# Mutating a nanobody against a Spirochaetia HIT family protein

Target, a HIT family protein from Spirochaetia: MTAEYESPFTSTPAFAENLHARAIRDRFPVAPGHSLIISRRIVSRYDALHAEEKRSMWDLVDKVLDLLKEETGATDFNIGINMGPAAGQTVWHVHIHVIPRNAGDVEDPRGGVRGVIAEKQKYQDAEE

Starting nanobody, numbered sequentially along the chain: QVQLQESGGGLVQAGGSLRLSCAASGTIIKIDEMGWYRQAPGKERELVAGITSDGRIYYADSVKGRFTISRDNAKNTVYLQMNSLKPEDTAVYYCAVFPLRLRRPGEKYGYWGQGTQVTVSS

A model of the two together, with the target as the first chain:
Amino acid sequence: MTAEYESPFTSTPAFAENLHARAIRDRFPVAPGHSLIISRRIVSRYDALHAEEKRSMWDLVDKVLDLLKEETGATDFNIGINMGPAAGQTVWHVHIHVIPRNAGDVEDPRGGVRGVIAEKQKYQDAEE
Amino acid sequence: QVQLQESGGGLVQAGGSLRLSCAASGTIIKIDEMGWYRQAPGKERELVAGITSDGRIYYADSVKGRFTISRDNAKNTVYLQMNSLKPEDTAVYYCAVFPLRLRRPGEKYGYWGQGTQVTVSS
Repeated sequence: MTAEYESPFTSTPAFAENLHARAIRDRFPVAPGHSLIISRRIVSRYDALHAEEKRSMWDLVDKVLDLLKEETGATDFNIGINMGPAAGQTVWHVHIHVIPRNAGDVEDPRGGVRGVIAEKQKYQDAEE
Repeated sequence: QVQLQESGGGLVQAGGSLRLSCAASGTIIKIDEMGWYRQAPGKERELVAGITSDGRIYYADSVKGRFTISRDNAKNTVYLQMNSLKPEDTAVYYCAVFPLRLRRPGEKYGYWGQGTQVTVSS
């Protein structure tokens, strides 16, 4: 009987994988094709991964980007990691979000991942 | 589409050696990475050793210095030489191969052997 943290990601079928990583679909996608790259070893934080594990995860991101471009037609993505509860992590198994973006899916996407602090997403436009 | 044929498992006394092999056949599509995984009863499957097409090699800390992975790219075959075996190495050993290119969303693109039992008696 296993007594360790039971990750909800390990029971989700992978559509791609390599030596240290698996790619799964996000169960609550924010966009068509929203995917997660997870480590095979259950580790909660990105900075606790071994170097080869990090390499595997990013190699798999590259493969998944190619697949998602073919599948959805999207060429633009947000890629990110929530590390720790202050950054909004709620599943204690490190995962990289790969989120396809399409023109018009939000009114003004400028700033991208800066939107983690919603009121500071937009730059002050010094060029105007 | 890819078939894996594993061999070399068995029963051995502690301190002994075994050599596992796994031949991948079927598709000609390039195989990027090959690896050996193991699962003991009641434990999670873990990567034991892996090798990429560009020659990078990984070993789990528990086997480093005792196990050696190699591959023959012309035959799409991966080998695991297991020396100085310990009872803790007892597990079902699985070969896995991962293609260079993914095909479709929702399809599983890892290919796994059926597993071969390795039992190390004290």

All structures and outcomes here were computed, and none was confirmed by experiment.

## 1. Positions 104 and 109

The first variant changed R to W at position 104 and Y to L at position 109, both in CDR3. R104 had no consistent target contact, and Y109 only grazed target F15.

The pair was predicted to come out ahead of the starting sequence, and became the parent sequence. L109 packed against target A16, W104 found no lasting partner, and the binder's framework W112 gained packing on target E17 and R40. Leucine may have fitted this strand better, but neither mutation was tried alone.

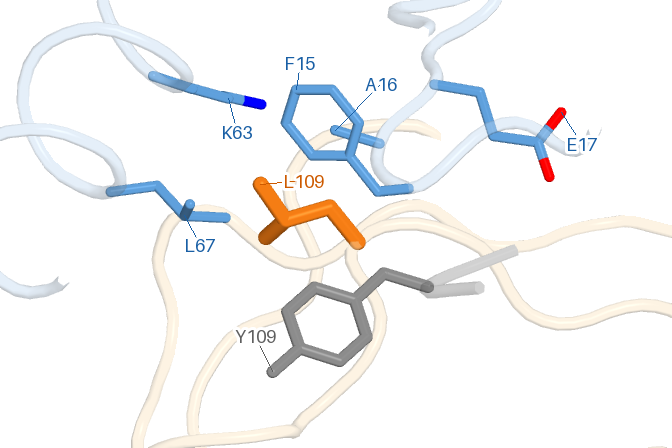
Y to L at position 109 near target F15, A16 and E17, with the old side chain gray, the new one orange and target residues blue. These views use one predicted model apiece and draw its polar contacts as dashes; the text counts only contacts that most of the models share.

## 2. Position 105

Next came P to L at position 105, a CDR3 residue with no stable hold on the target.

Predicted binding was severely impaired, and the nanobody could not be placed with confidence. Proline restricts the backbone, so it may have shaped the loop without needing a contact of its own.

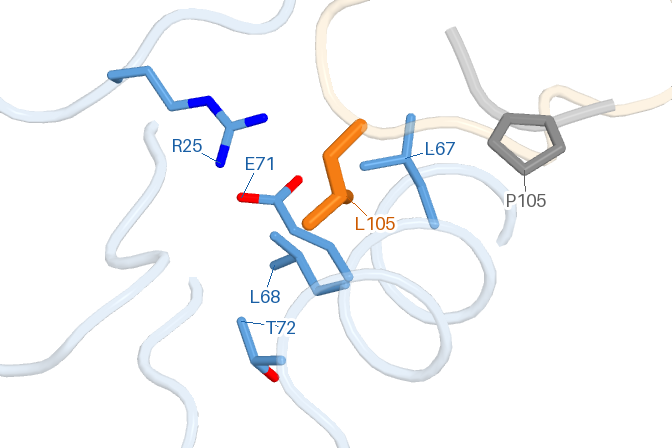
P to L at position 105, overlaid on the parent pose, near target L67, L68 and E71.

## 3. Positions 105 and 109

This variant combined P to L at position 105 with L to N at position 109. Of the two old residues, only L109 had a steady contact, with target A16.

The modelled complex appeared far less stable than the parent's and had no reliable pose. Losing the proline had been enough to do that already, so this said little about asparagine.

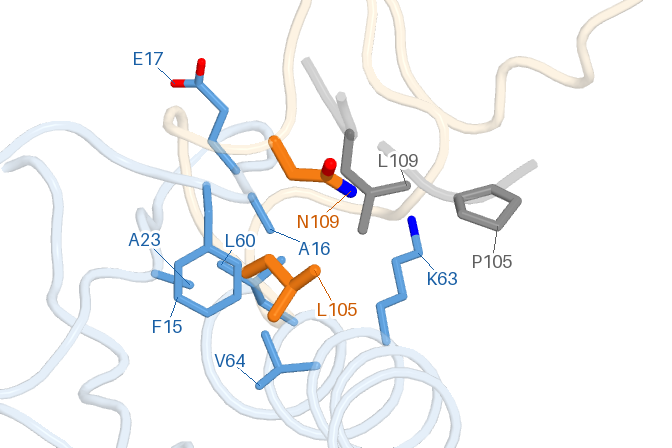
L to N at position 109 and P to L at position 105, overlaid on the parent pose, with target F15, A16, E17 and K63.

## 4. Positions 109 and 110

Here CDR3 took L to Q at position 109 and G to T at position 110. L109 had rested on target A16, while G110 brushed target E17.

There was reason to expect much weaker binding, and no convincing arrangement emerged. Either the polar glutamine or the branched threonine could have been responsible.

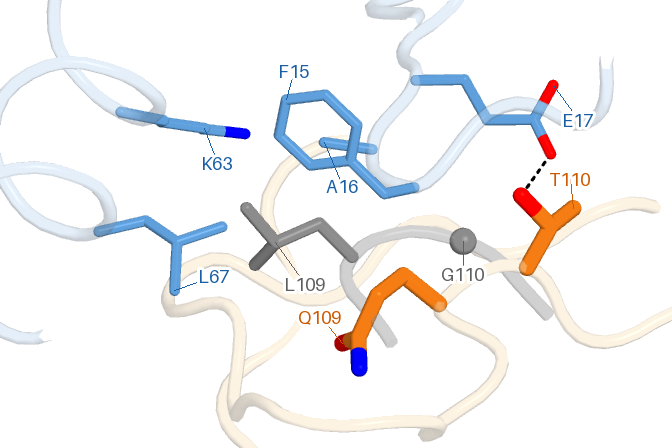
L to Q at position 109 and G to T at position 110, beside target F15, A16 and E17.

## 5. Position 98

The mutation was F to R at position 98 in CDR3, where the ring lay against target E17, N18 and L19.

It was predicted to fall far behind the parent, with the docking left uncertain. Although E17 might look like a partner for arginine, the site probably needed flat, nonpolar packing. A positive charge near target R40 may also have been unwelcome.

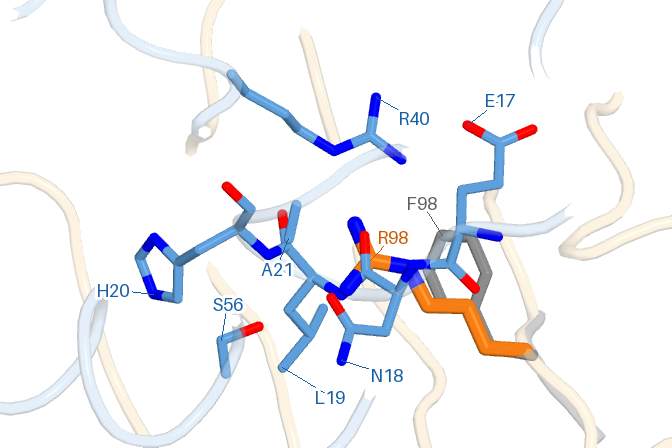
F to R at position 98, overlaid on the parent pose, among target E17, N18, L19 and R40.

## 6. Positions 35 and 58

This variant paired G to H at position 35 in CDR1 with Y to A at position 58 in CDR2. G35 had hardly reached target L19, and Y58 had packed on target H20 and E52.

Predicted binding was roughly preserved, and the parent was kept. The pose shifted, placing H35 on target N18 and A58 on target L19. The binder's Y37 traded its hydrogen bond to the L19 backbone for bonds to target E17 and R40. Gains and losses seemed to cancel, which did not establish that Y58 alone was dispensable.

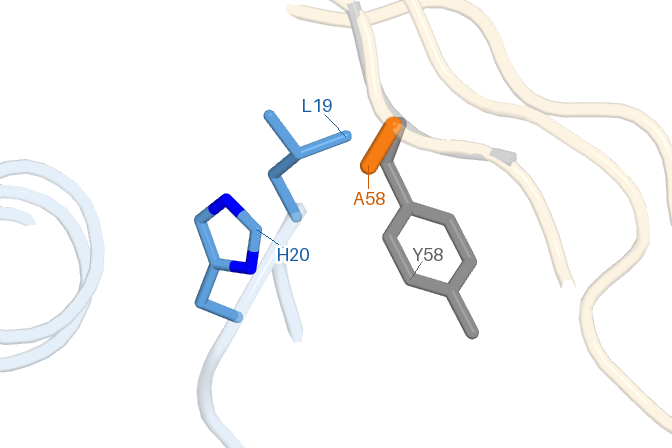
Y to A at position 58, with the old binder overlaid on the new pose, near target L19 and H20.

## 7. Position 109

The sole mutation was L to M at position 109, replacing the leucine that sat on target A16.

The computed complex looked much less stable than the parent's, with no dependable pose. Methionine is also hydrophobic, so greasiness alone was apparently insufficient. Its flexibility may have mattered, but the contacts offered no explanation.

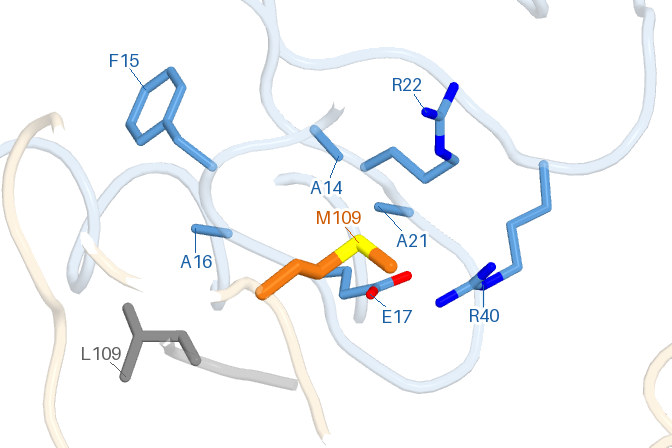
L to M at position 109, overlaid on the parent pose, alongside target A14, F15, A16 and E17.

## 8. Position 110

This variant made G to L at position 110, where glycine lightly touched target E17.

Binding was expected to be far weaker, and the placement became unreliable. The loop may have had no room for leucine here, or needed a backbone shape that glycine adopts more easily.

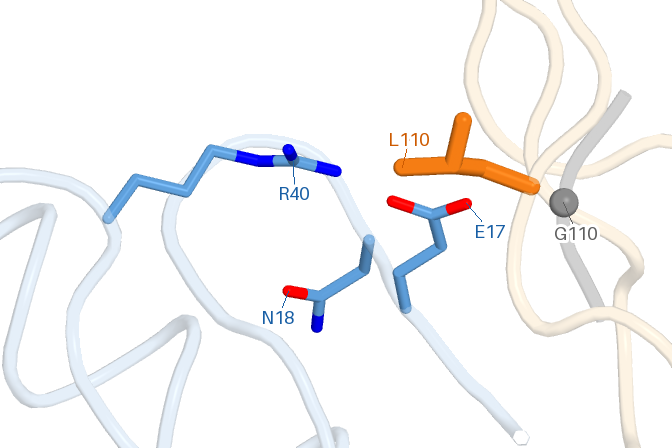
G to L at position 110, overlaid on the parent pose, near target E17, N18 and R40.

## 9. Positions 33 and 110

E to I at position 33 in CDR1 came with G to Y at position 110. E33 had packed on target L19 and hydrogen-bonded to its backbone, while sitting near the similarly charged target D59. G110 had only skimmed target E17.

The prediction put this pair far behind the parent, without a settled pose. Another bulky replacement for G110 was a plausible cause, leaving the isoleucine's effect unknown.

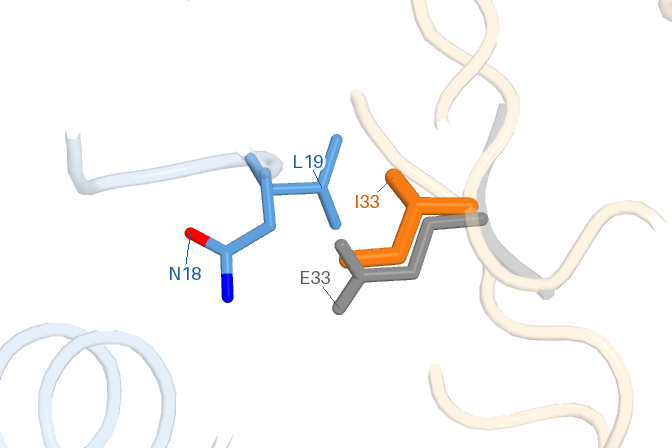
E to I at position 33, overlaid on the parent pose, beside target N18 and L19.

## 10. Positions 56 and 98

The mutations were R to Y at position 56 in CDR2 and F to K at position 98. R56 had packed on target R55 despite their shared charge, and F98 had covered target E17, N18 and L19.

Modelled binding was badly impaired, and no trustworthy pose was found. Lysine echoed the earlier arginine at 98, although the tyrosine could have contributed too.

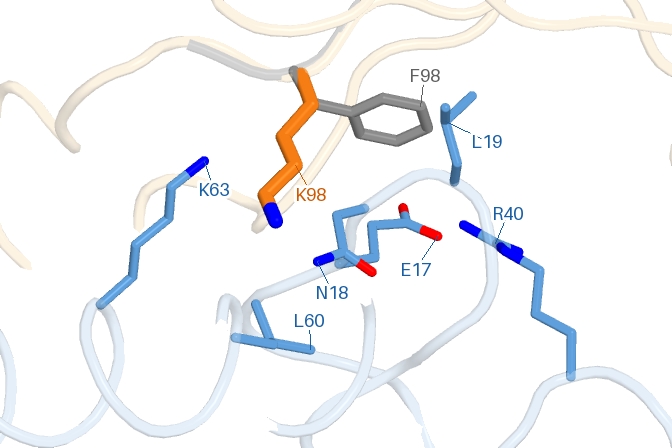
F to K at position 98, overlaid on the parent pose, among target E17, N18, L19 and R40.

## 11. Position 33

E to D at position 33 shortened the acidic side chain that bonded to the target's L19 backbone and lay close to target D59.

The predicted complex appeared more stable, and this variant became the parent. D33 still packed on L19, but lost both the hydrogen bond and the close approach to D59. Elsewhere, binder R56 formed a salt bridge with target E52, while binder L102 and W104 gained packing on target V64 and E71, respectively. Easing the charge repulsion may have outweighed the lost bond.

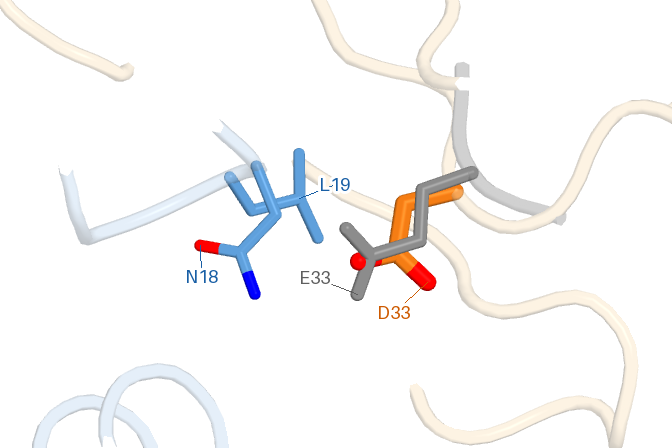
E to D at position 33, next to target N18 and L19.

## 12. Position 109

L to N at position 109 was now tried alone. In the current parent, leucine lay along target A14, F15, A16 and E17.

There was reason to expect stronger binding, and the mutation was carried forward. N109 kept the packing on A16 and hydrogen-bonded to the F15 backbone. Binder R101 gained a salt bridge with target E70, and binder Y58 packed on target E52. The R56 bridge to E52 disappeared, as did a backbone hydrogen bond from binder G110 to target E17.

A short amide probably suited the strand's exposed backbone. Its earlier pairing with the mutation at 105, on a different parent, had given no sign of this benefit.

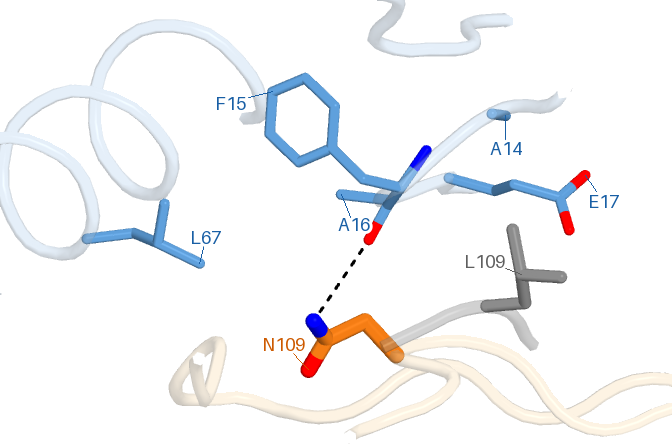
L to N at position 109, alongside target A14, F15, A16 and E17.

## 13. Positions 50 and 103

This variant introduced G to Y at position 50 in CDR2 and R to F at position 103 in CDR3. G50 had been in marginal contact with target L19, and R103 with target L67.

It was predicted to trail the parent by a wide margin, and its pose was unresolved. Tyrosine may have crowded L19, but the two mutations could not be separated.

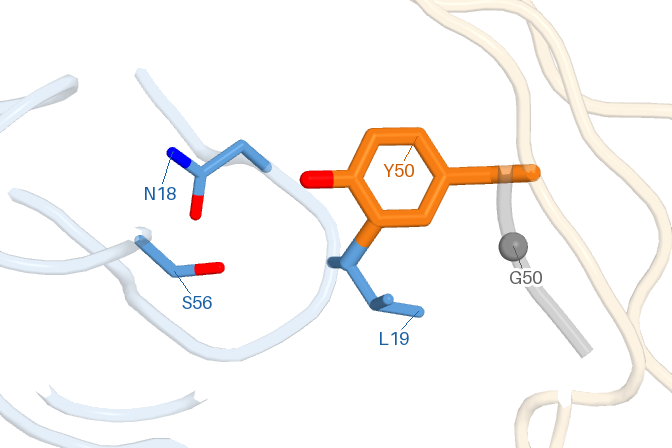
G to Y at position 50, near target N18, L19 and S56.

## 14. Position 98

F to Y at position 98 added a hydroxyl to the ring that packed on target E17, N18 and L19.

Predicted binding was greatly impaired. Y98 kept that packing and even hydrogen-bonded to target R40. Binder R56 regained its bridge to target E52, but the R101 bridge to target E70 was lost, along with L102's packing on target V64. Accommodating the hydroxyl may have disturbed CDR3, consistent with every polar replacement at 98 faring poorly.

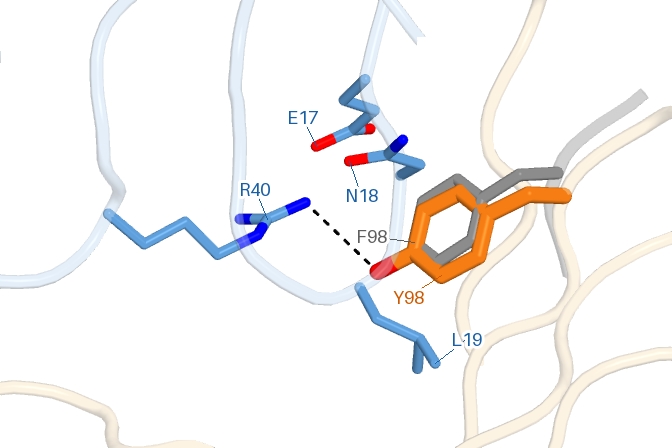
F to Y at position 98, among target E17, N18, L19 and R40.

## 15. Position 32

D to E at position 32 lengthened the CDR1 residue that formed a salt bridge with target K63.

The modelled complex appeared far less stable than the parent's. E32 scarcely reached K63. Binder R56 switched its salt bridge from target D59 to E52, and binder R101 lost target E70. The charge was unchanged, so the extra length probably spoiled the geometry.

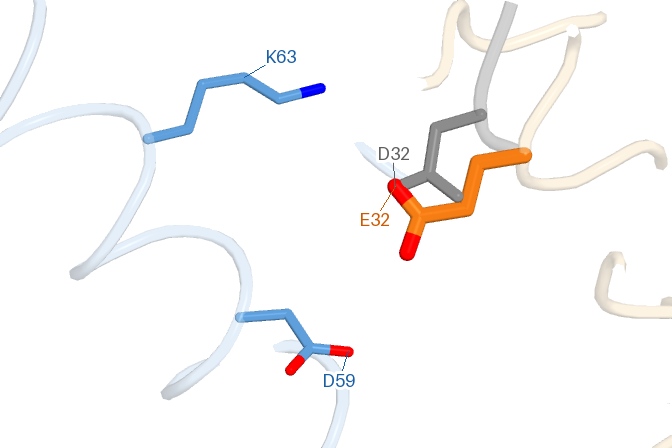
D to E at position 32, near target D59 and K63.

## The resulting design

Variant 12 was the best overall, with a confidently modelled interface and far better predicted binding than the start. It carried E to D at position 33, R to W at position 104 and Y to N at position 109.

Final sequence: QVQLQESGGGLVQAGGSLRLSCAASGTIIKIDDMGWYRQAPGKERELVAGITSDGRIYYADSVKGRFTISRDNAKNTVYLQMNSLKPEDTAVYYCAVFPLRLRWPGEKNGYWGQGTQVTVSS

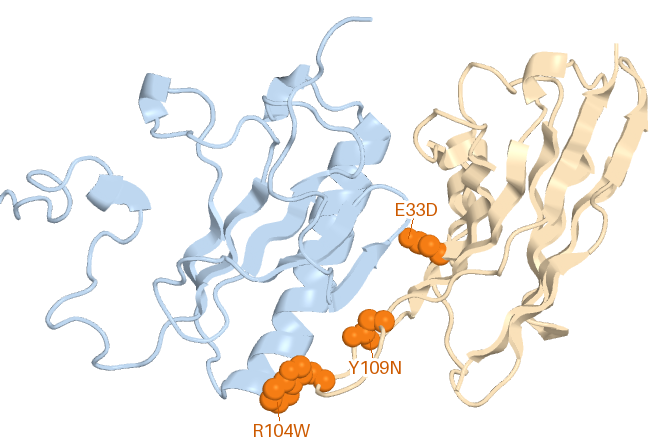
The final complex, with the target pale blue, the binder pale orange and the side chains changed from the start as orange spheres.

## What this target wants from a binder

Along the target's stretch from F15 to H20, the predictions favored a nonpolar ring at binder position 98 and a short amide at 109 that could bond to the backbone. Binder D33, Y37, L47 and Y58 surrounded target L19 and H20, while binder W112 met target E17 and R40.

On the helical surface, the favored design paired binder D32 with target K63, R56 with D59, and R101 with E70. Binder L102 and W104 packed around target L67, and the P99 backbone bonded to target K63, though these CDR3 contacts were never tested individually. Aspartate was preferred over glutamate at both binder positions 32 and 33.

The predictions argued against charge or a hydroxyl at binder position 98, methionine at 109, and bulky replacements for P105 or G110, whose value probably lay in shaping the loop.